# Mutating a nanobody against a Clostridiaceae CoA-binding protein

The site on this CoA-binding protein from Clostridiaceae mixes nonpolar and charged chemistry across helices, a strand and loops. A binder has to cover hydrophobic side chains without leaving the nearby charges and backbone groups short of partners. All structures and binding effects here are computed, and none is measured.

Target sequence: MDDKWYEAEDLMEFKNWVVAGNVMEPYKYAFRIMNALFRNGYNVHGLHPLDIHEDVARNFSEIKDKVDVLNLCVNPERGIEIVKDARAHGVDKVLAQPGARSSEIEEYCRNNGMAYVEGCTLVELGKL

Starting nanobody: EVQLVESGGGLVQPGGSLRLSCTASGMISILNVMGWYRQAPGNQRELAATIAIDGISKYADSVKGRFTISRDKNTVYLQMNSLKPEDTAVYYCHLRQMESYSPAEDYWGQGTQVTVSS

The predicted pose of the binder on its target:
């Protein structure tokens, strides 16, 4: 029996989010997710490992705010490094969007005390 | 600093229409929600309508079907049709935006009076 179990719906009770992905491209899901979280009252920051915009963090050390949930919207090869950075900064919950999911990330989360949840943030926000 | 400039208020008869506009200038974050709040004398400021940068809008129940909010970049419009005396209020443009690394900030316009009276 593990100590923490989350469904995607349960993660929506936490208000401080980071969306990792192409958050500055209007046609990308990461952009839509970040905007949907924000308009629904969540405290949200974007994250992308490249320097794509002055308002988008490159890593978790740049975020001076509380973070409850990492919403992972990148391919797993990029995602694993972001998840490791999140863990190093005390983030312990990951919501993996379609296309961001992998057994490697799931295993890393399990071995490092992080919740790994597969879901869709837009679907969960639609229930509100 | 962010500045919001409203226009379009005025006096109309019941059943009339008005169109409000508001332009945001200054350091505008790509992640923001603009909208309109209103305050009648003696009441608390209440939401009328909002629209996010991605075009998704929300309306208070009291204005649904009569008001339409729209947006062109940093300018927001409120088309108010079938106006009623209870719509009489000061209408404030509002912007809530993500700050780079800290909690979101709220910005308000100075307000524009809408009066619906015969």
């Amino acid at each position: 029996m593990d100590d923490k179990w989350y469904e995607a719906e349960d993660l929506m009770e936490f208000k401080n989010w980071v969306v990792a992905g192409n958050v500055m491209e209007p046609y990308k899901y990461a952009f839509r997710i970040m905007n949907a979280l924000f308009r629904n009252g969540y405290n949200v920051h974007g994250l992308h490992p490249l320097d794509i915009h002055e308002d988008v963090a490159r890593n978790f050390s740049e975020i001076k705010d509380k973070v409850d949930v990492l919403n992972l919207c990148v391919n797993p090869e990029r995602g694993i490094e972001i998840v490791k950075d999140a863990r190093a900064h005390g983030v312990d919950k990951v919501l993996a969007q379609p296309g961001a999911r992998s057994s490697e990330i799931e295993e890393y989360c399990r071995n490092n005390g992080m919740a790994y949840v597969e879901g869709c943030t837009l679907v969960e926000l639609g229930k509100l | 600093e962010v500045q919001l400039v409203e226009s379009g208020g005025g006096l109309v008869q019941p059943g009339g229409s008005l169109r409000l506009s508001c332009t945001a200038s200054g350091m505008i974050s790509i992640l923001n929600v603009m909208g309109w709040y209103r305050q009648a004398p003696g009441n608390q400021r209440e939401l009328a309508a909002t629209i996010a940068i991605d075009g998704i809008s929300k309306y208070a129940d009291s204005v649904k079907g009569r008001f339409t909010i729209s947006r062109d970049k940093n300018t927001v419009y409120l088309q108010m049709n079938s106006l009623k005396p209870e719509d009489t209020a000061v209408y404030y443009c509002h912007l809530r935006q993500m700050e780079s690394y800290s909690p979101a900030e709220d910005y308000w316009g100075q307000g524009t009076q809408v009066t619906v009276s015969s």

Numbering is sequential along each chain, not by an antibody convention. Initially, the binder's CDR1 lies against target M24, M34, N35 and F38, CDR2 meets target R39, and CDR3 runs from target F38 past H45 to D65. Each variant is compared with the parent sequence, the best design up to that point. All mutations are in the binder.

## A52I + R96S

A52I + R96S is a poorer predicted binder than the start. In the parent, A52 packs against target R39, while R96 lies against target F38 and hydrogen-bonds to its backbone. The variant has no reliable pose. Isoleucine may crowd R39, or serine may be too short to replace arginine.

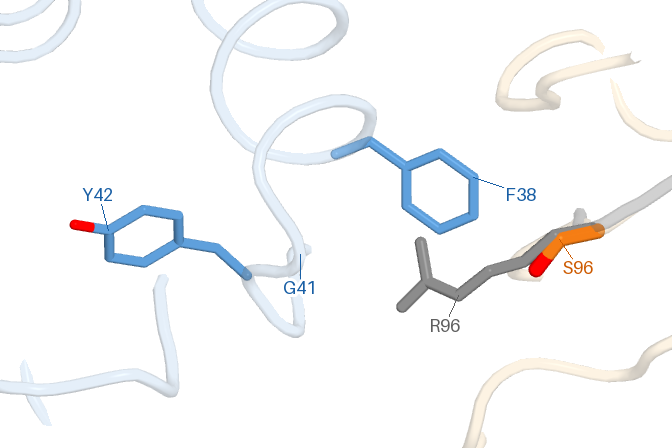
R96S near target F38, G41 and Y42, with the variant laid onto the parent's pose (old side chain gray, new orange, target blue). Throughout, dashed lines are the polar contacts of just the one model drawn; the discussion ignores those that don't recur across predictions.

## S100A + S102T

S100A + S102T is predicted to improve binding greatly and becomes the parent sequence. A100 keeps the backbone hydrogen bond to target H45 and packs against target D55 instead of hydrogen-bonding to it. T102, like the serine, only grazes the target. Binder I30 gains a backbone hydrogen bond to D55 and M98 reaches target M34, while Y101 loses its bond to the target E54 backbone. The serine hydroxyl at 100 appears dispensable, but neither mutation can be credited alone.

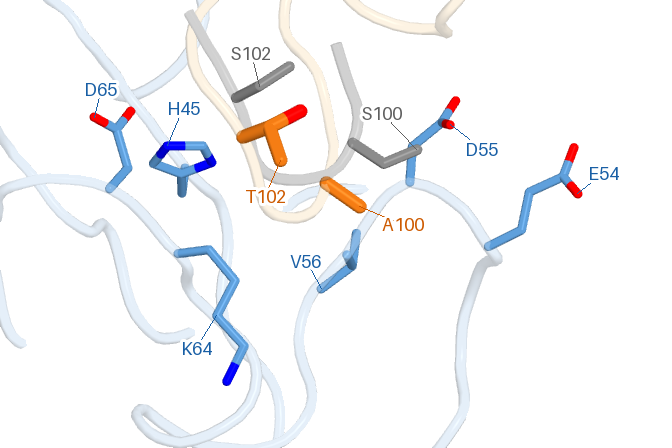
S100A + S102T with target H45, D55, K64 and D65.

## L31Y + A52E + D54L + P103I

L31Y + A52E + D54L + P103I scores far below the parent sequence, and no dependable pose emerges. D54L removes a salt bridge to target R39 and a hydrogen bond to target N35. The other mutations enlarge residues that rest on target M34, N35 and F38 (L31), R39 (A52) and D65 (P103). Lost charge pairing and crowding are both plausible causes.

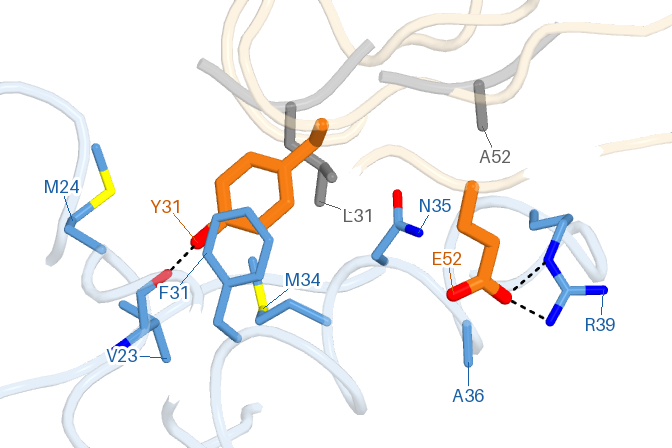
L31Y + A52E with target F31, M34, N35 and R39.

## S29T + I30R + I53D + R96K

For S29T + I30R + I53D + R96K, the predicted effect is negative. R30 stays on target M24, reaches target F31 and hydrogen-bonds to target N35 and the V23 backbone, but loses the bond to D55. T29 and D53 make no stable contact. K96 still lies against target F38 but lacks arginine's backbone hydrogen bond, and binder V33 and A104 lose packing on R39 and F38, respectively. These losses may outweigh the new polar contacts.

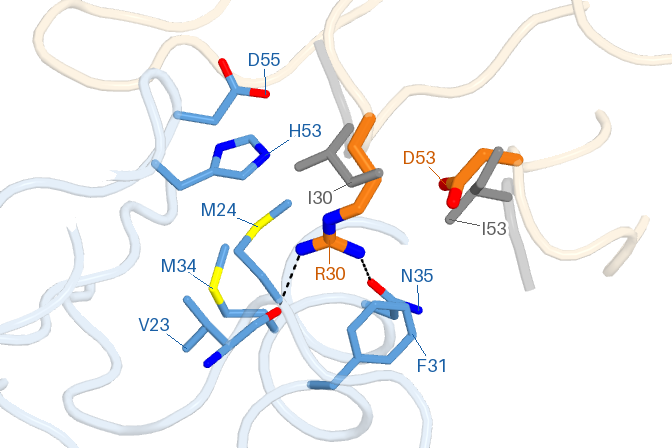
I30R + I53D with target V23, M24, F31 and N35.

## L31I + I56V

L31I + I56V is a better predicted binder and is carried forward. I31 retains leucine's contacts with target M34, N35 and F38 and adds target F31. The smaller V56 still packs against target R39. A β-branched side chain at 31 may fit this largely nonpolar helical face more closely, although the mutations are not tested separately.

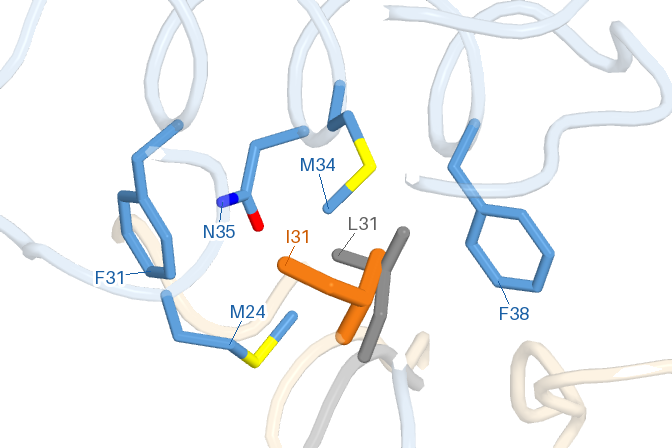
L31I with target F31, M34, N35 and F38.

## I31P + Q97K + M98L + P103S

I31P + Q97K + M98L + P103S is predicted to impair binding. P31 loses target F31 while keeping its other neighbors. L98 matches methionine's contacts with target M34, F38 and V44, and K97 stays peripheral. S103 replaces packing on target D65 with hydrogen bonds, which may not offset the reduced nonpolar contact and altered loop flexibility.

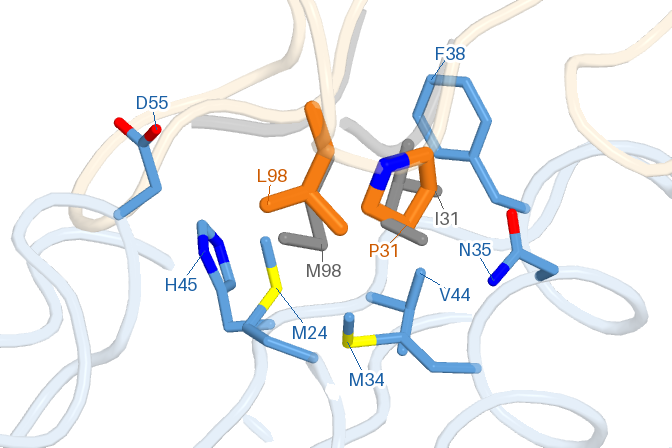
M98L + I31P with target M34, N35, F38 and V44.

## I31G + I53L + K58I + R96F

I31G + I53L + K58I + R96F is a much poorer predicted binder, with no credible pose. Glycine removes the side chain covering the target helix, and phenylalanine cannot reproduce the R96 hydrogen bond to the target F38 backbone. These changes are likelier causes than those at I53 and K58, which only brush the target in the parent.

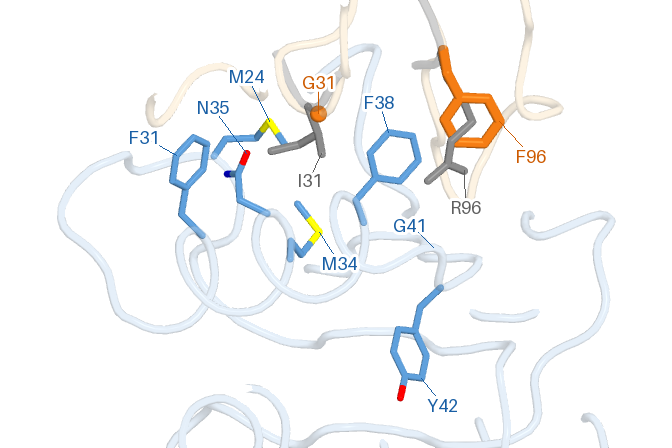
I31G + R96F near target F31, M34, N35 and F38, with the variant laid onto the parent's pose.

## M98R + Y101V

M98R + Y101V scores about level with the parent sequence and is not retained. R98 preserves packing on target M34, F38 and V44 and adds a hydrogen bond to the target D55 backbone. V101 exchanges target A57 for I63, keeping its E62 contact and its backbone bond with K64. Contact with target N35 passes from binder I31 to I53. The gains and losses appear to balance.

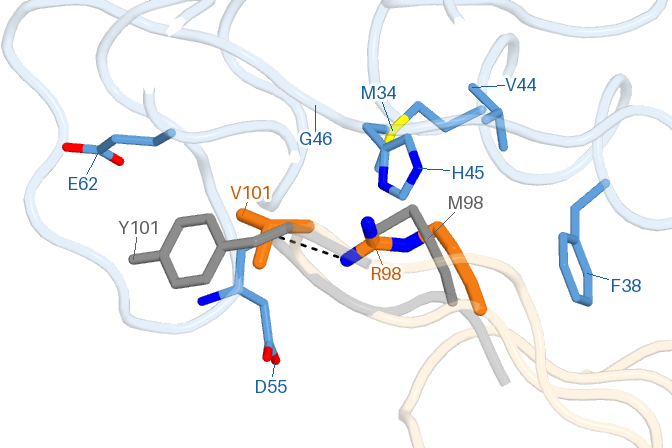
M98R + Y101V with target M34, F38, V44, D55 and E62.

## Q97K + M98R

The predicted effect of Q97K + M98R is strongly negative. R98 makes the same contacts as in the preceding variant, and K97, like glutamine, hardly meets target F38. The contacts do not explain the drop.

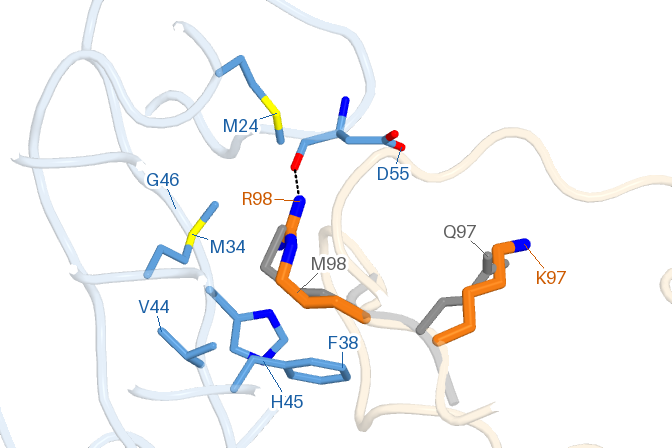
M98R + Q97K with target M34, F38, V44 and D55.

## Q97N + M98Y + A100N + Y101A

Q97N + M98Y + A100N + Y101A scores far below the parent sequence. N97 remains marginal. Y98 loses target V44 but reaches M24, H45 and the G46 backbone, and N100 adds hydrogen bonds to the backbones of target E54, V56 and A57. A101 keeps its backbone bond with target K64 but loses the packing on A57 and E62. That lost packing, or the cost of burying polar groups, may outweigh the added bonds.

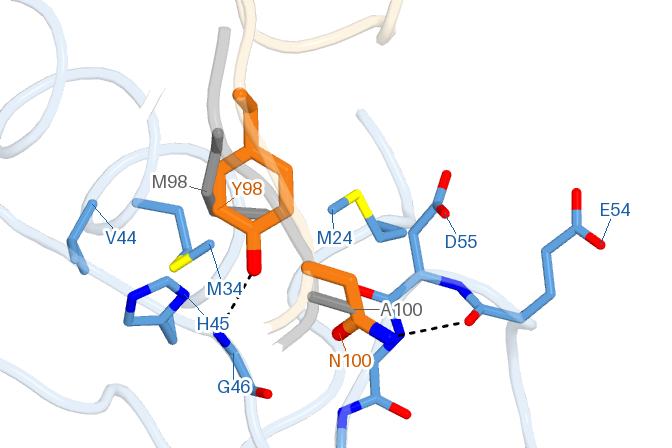
M98Y + A100N with target M24, H45, G46, E54, V56 and A57.

## I53V + Q97K + M98R + Y101V

I53V + Q97K + M98R + Y101V is predicted to improve binding and becomes the parent sequence. R98 keeps methionine's packing and now hydrogen-bonds to the backbones of both target V44 and D55. V101 sits against target E62 and I63, and binder R96 gains contact with target G41. V53 and K97 remain at the margins. Because M98R paired with just Y101V is neutral, and with just Q97K is strongly unfavorable, the gain seems to depend on the combination.

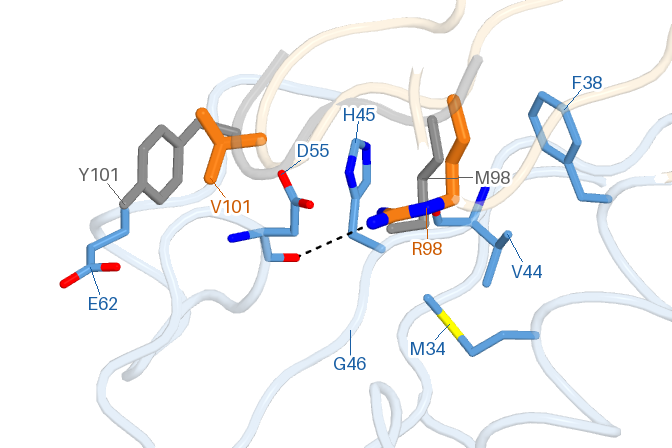
M98R + Y101V with target F38, V44, D55 and E62.

## I31P + V53K

I31P + V53K is predicted to impair binding severely. Neither new residue holds a stable contact, so position 31 no longer covers target F31, M34, N35 and F38, although binder N32 settles against F38. Proline kept most of those contacts in an earlier variant, so K53 or the altered parent may contribute.

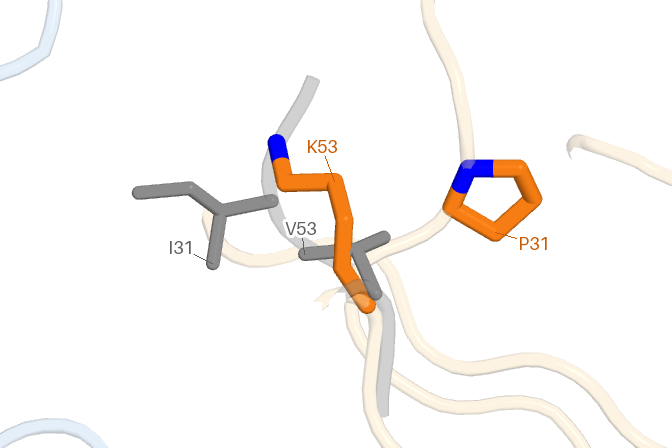
I31P + V53K, with the parent laid onto the new pose and no target residue near enough to draw.

## A100G + V101Y

A100G + V101Y is a far poorer predicted binder. G100 loses its packing on target D55, and its backbone hydrogen bond moves from target H45 to D55. Y101 gains hydrogen bonds to target E62 and the E54 backbone but loses I63 and the backbone pairing with K64. Binder R98 picks up H45, while I31 loses target F31 and N35. CDR3 appears to shift, disturbing CDR1 as well.

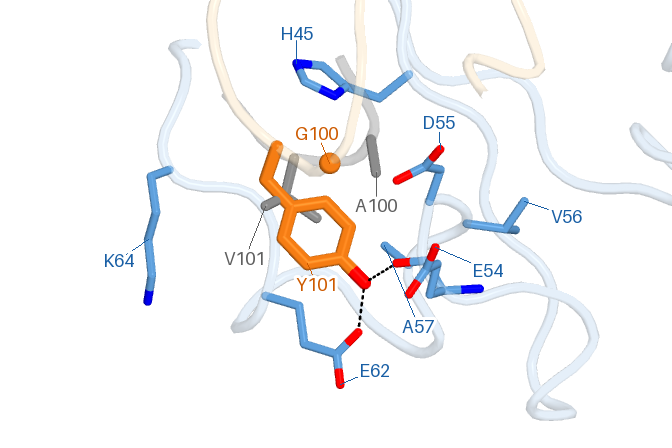
V101Y + A100G with target H45, E54, D55, E62 and K64.

## K97W + R98H + A100G + P103E

For K97W + R98H + A100G + P103E, the predicted effect is strongly negative, and the pose is unresolved. Tryptophan adds bulk at a peripheral position, histidine lacks the reach of R98, and glycine removes the methyl that meets target D55. E103 replaces a proline resting on target D65 and may be repelled by it. No single cause can be isolated.

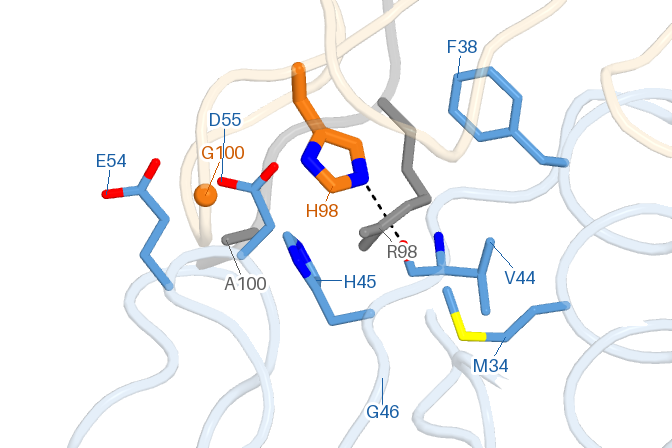
R98H + A100G with target F38, V44, H45 and D55.

## I30L + N32P + V53I + R98G

I30L + N32P + V53I + R98G scores far below the parent sequence. G98 gives up the packing on target M34, F38 and V44 and both hydrogen bonds, probably the main cost. L30 trades target F31 for M34 and D55, and binder I31 also loses F31. P32 and I53 make only glancing contacts.

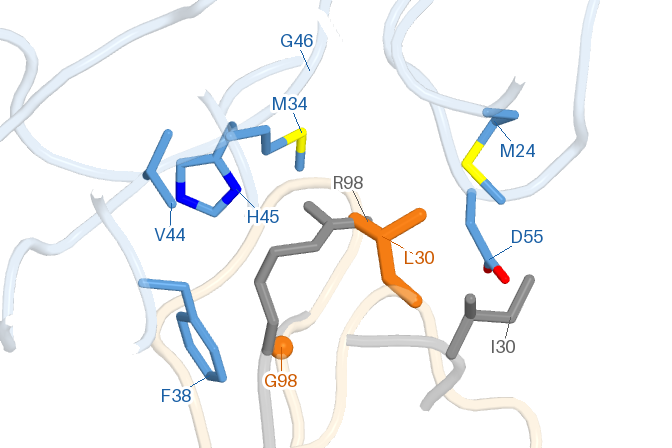
R98G + I30L with target M24, M34, F38, V44 and D55.

## R98K + E99P

R98K + E99P is a poorer predicted binder. K98 preserves the packing but not the hydrogen bonds to the target V44 and D55 backbones. P99, which has no backbone NH, loses the bond that E99 makes to target H45. Either loss could account for the decline.

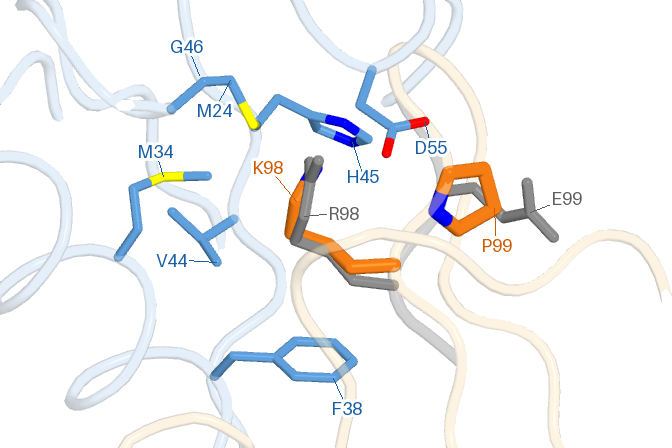
R98K + E99P with target V44, H45 and D55.

## The final design

The best design carries L31I + I53V + I56V + Q97K + M98R + S100A + Y101V + S102T. It is a far better predicted binder than the start, and its interface is modelled with confidence.

Final sequence: EVQLVESGGGLVQPGGSLRLSCTASGMISIINVMGWYRQAPGNQRELAATIAVDGVSKYADSVKGRFTISRDKNTVYLQMNSLKPEDTAVYYCHLRKREAVTPAEDYWGQGTQVTVSS

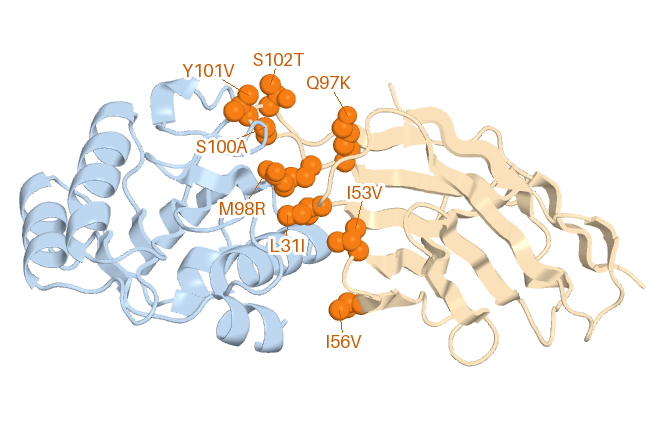
The final complex, with the target pale blue, the binder pale orange and side chains that differ from the start as orange spheres.

## What the target wants

Since every variant combines mutations, preferences at single positions are inferences. The predictions favor aliphatic residues at binder positions 30 and 31, notably isoleucine, over target M24, F31, M34 and F38. Around target R39, they favor keeping the D54 salt bridge and the compact V33, A52 and V56.

In CDR3, they favor arginine at 96 and a long side chain at 98, both lying against target F38. Methionine serves at 98, while arginine adds bonds to the target backbone and helps only in a suitable context. Binder E99 and A100 bond through their backbones to target H45, V101 pairs with target K64 while packing on E62 and I63, and P103 rests on target D65.

The predictions disfavor variants that replace R96, put glycine at 31, 98 or 100, put proline at 31 or 99, or enlarge A52. Extra hydrogen bonds do not reliably help when they come at the expense of existing packing or backbone pairing.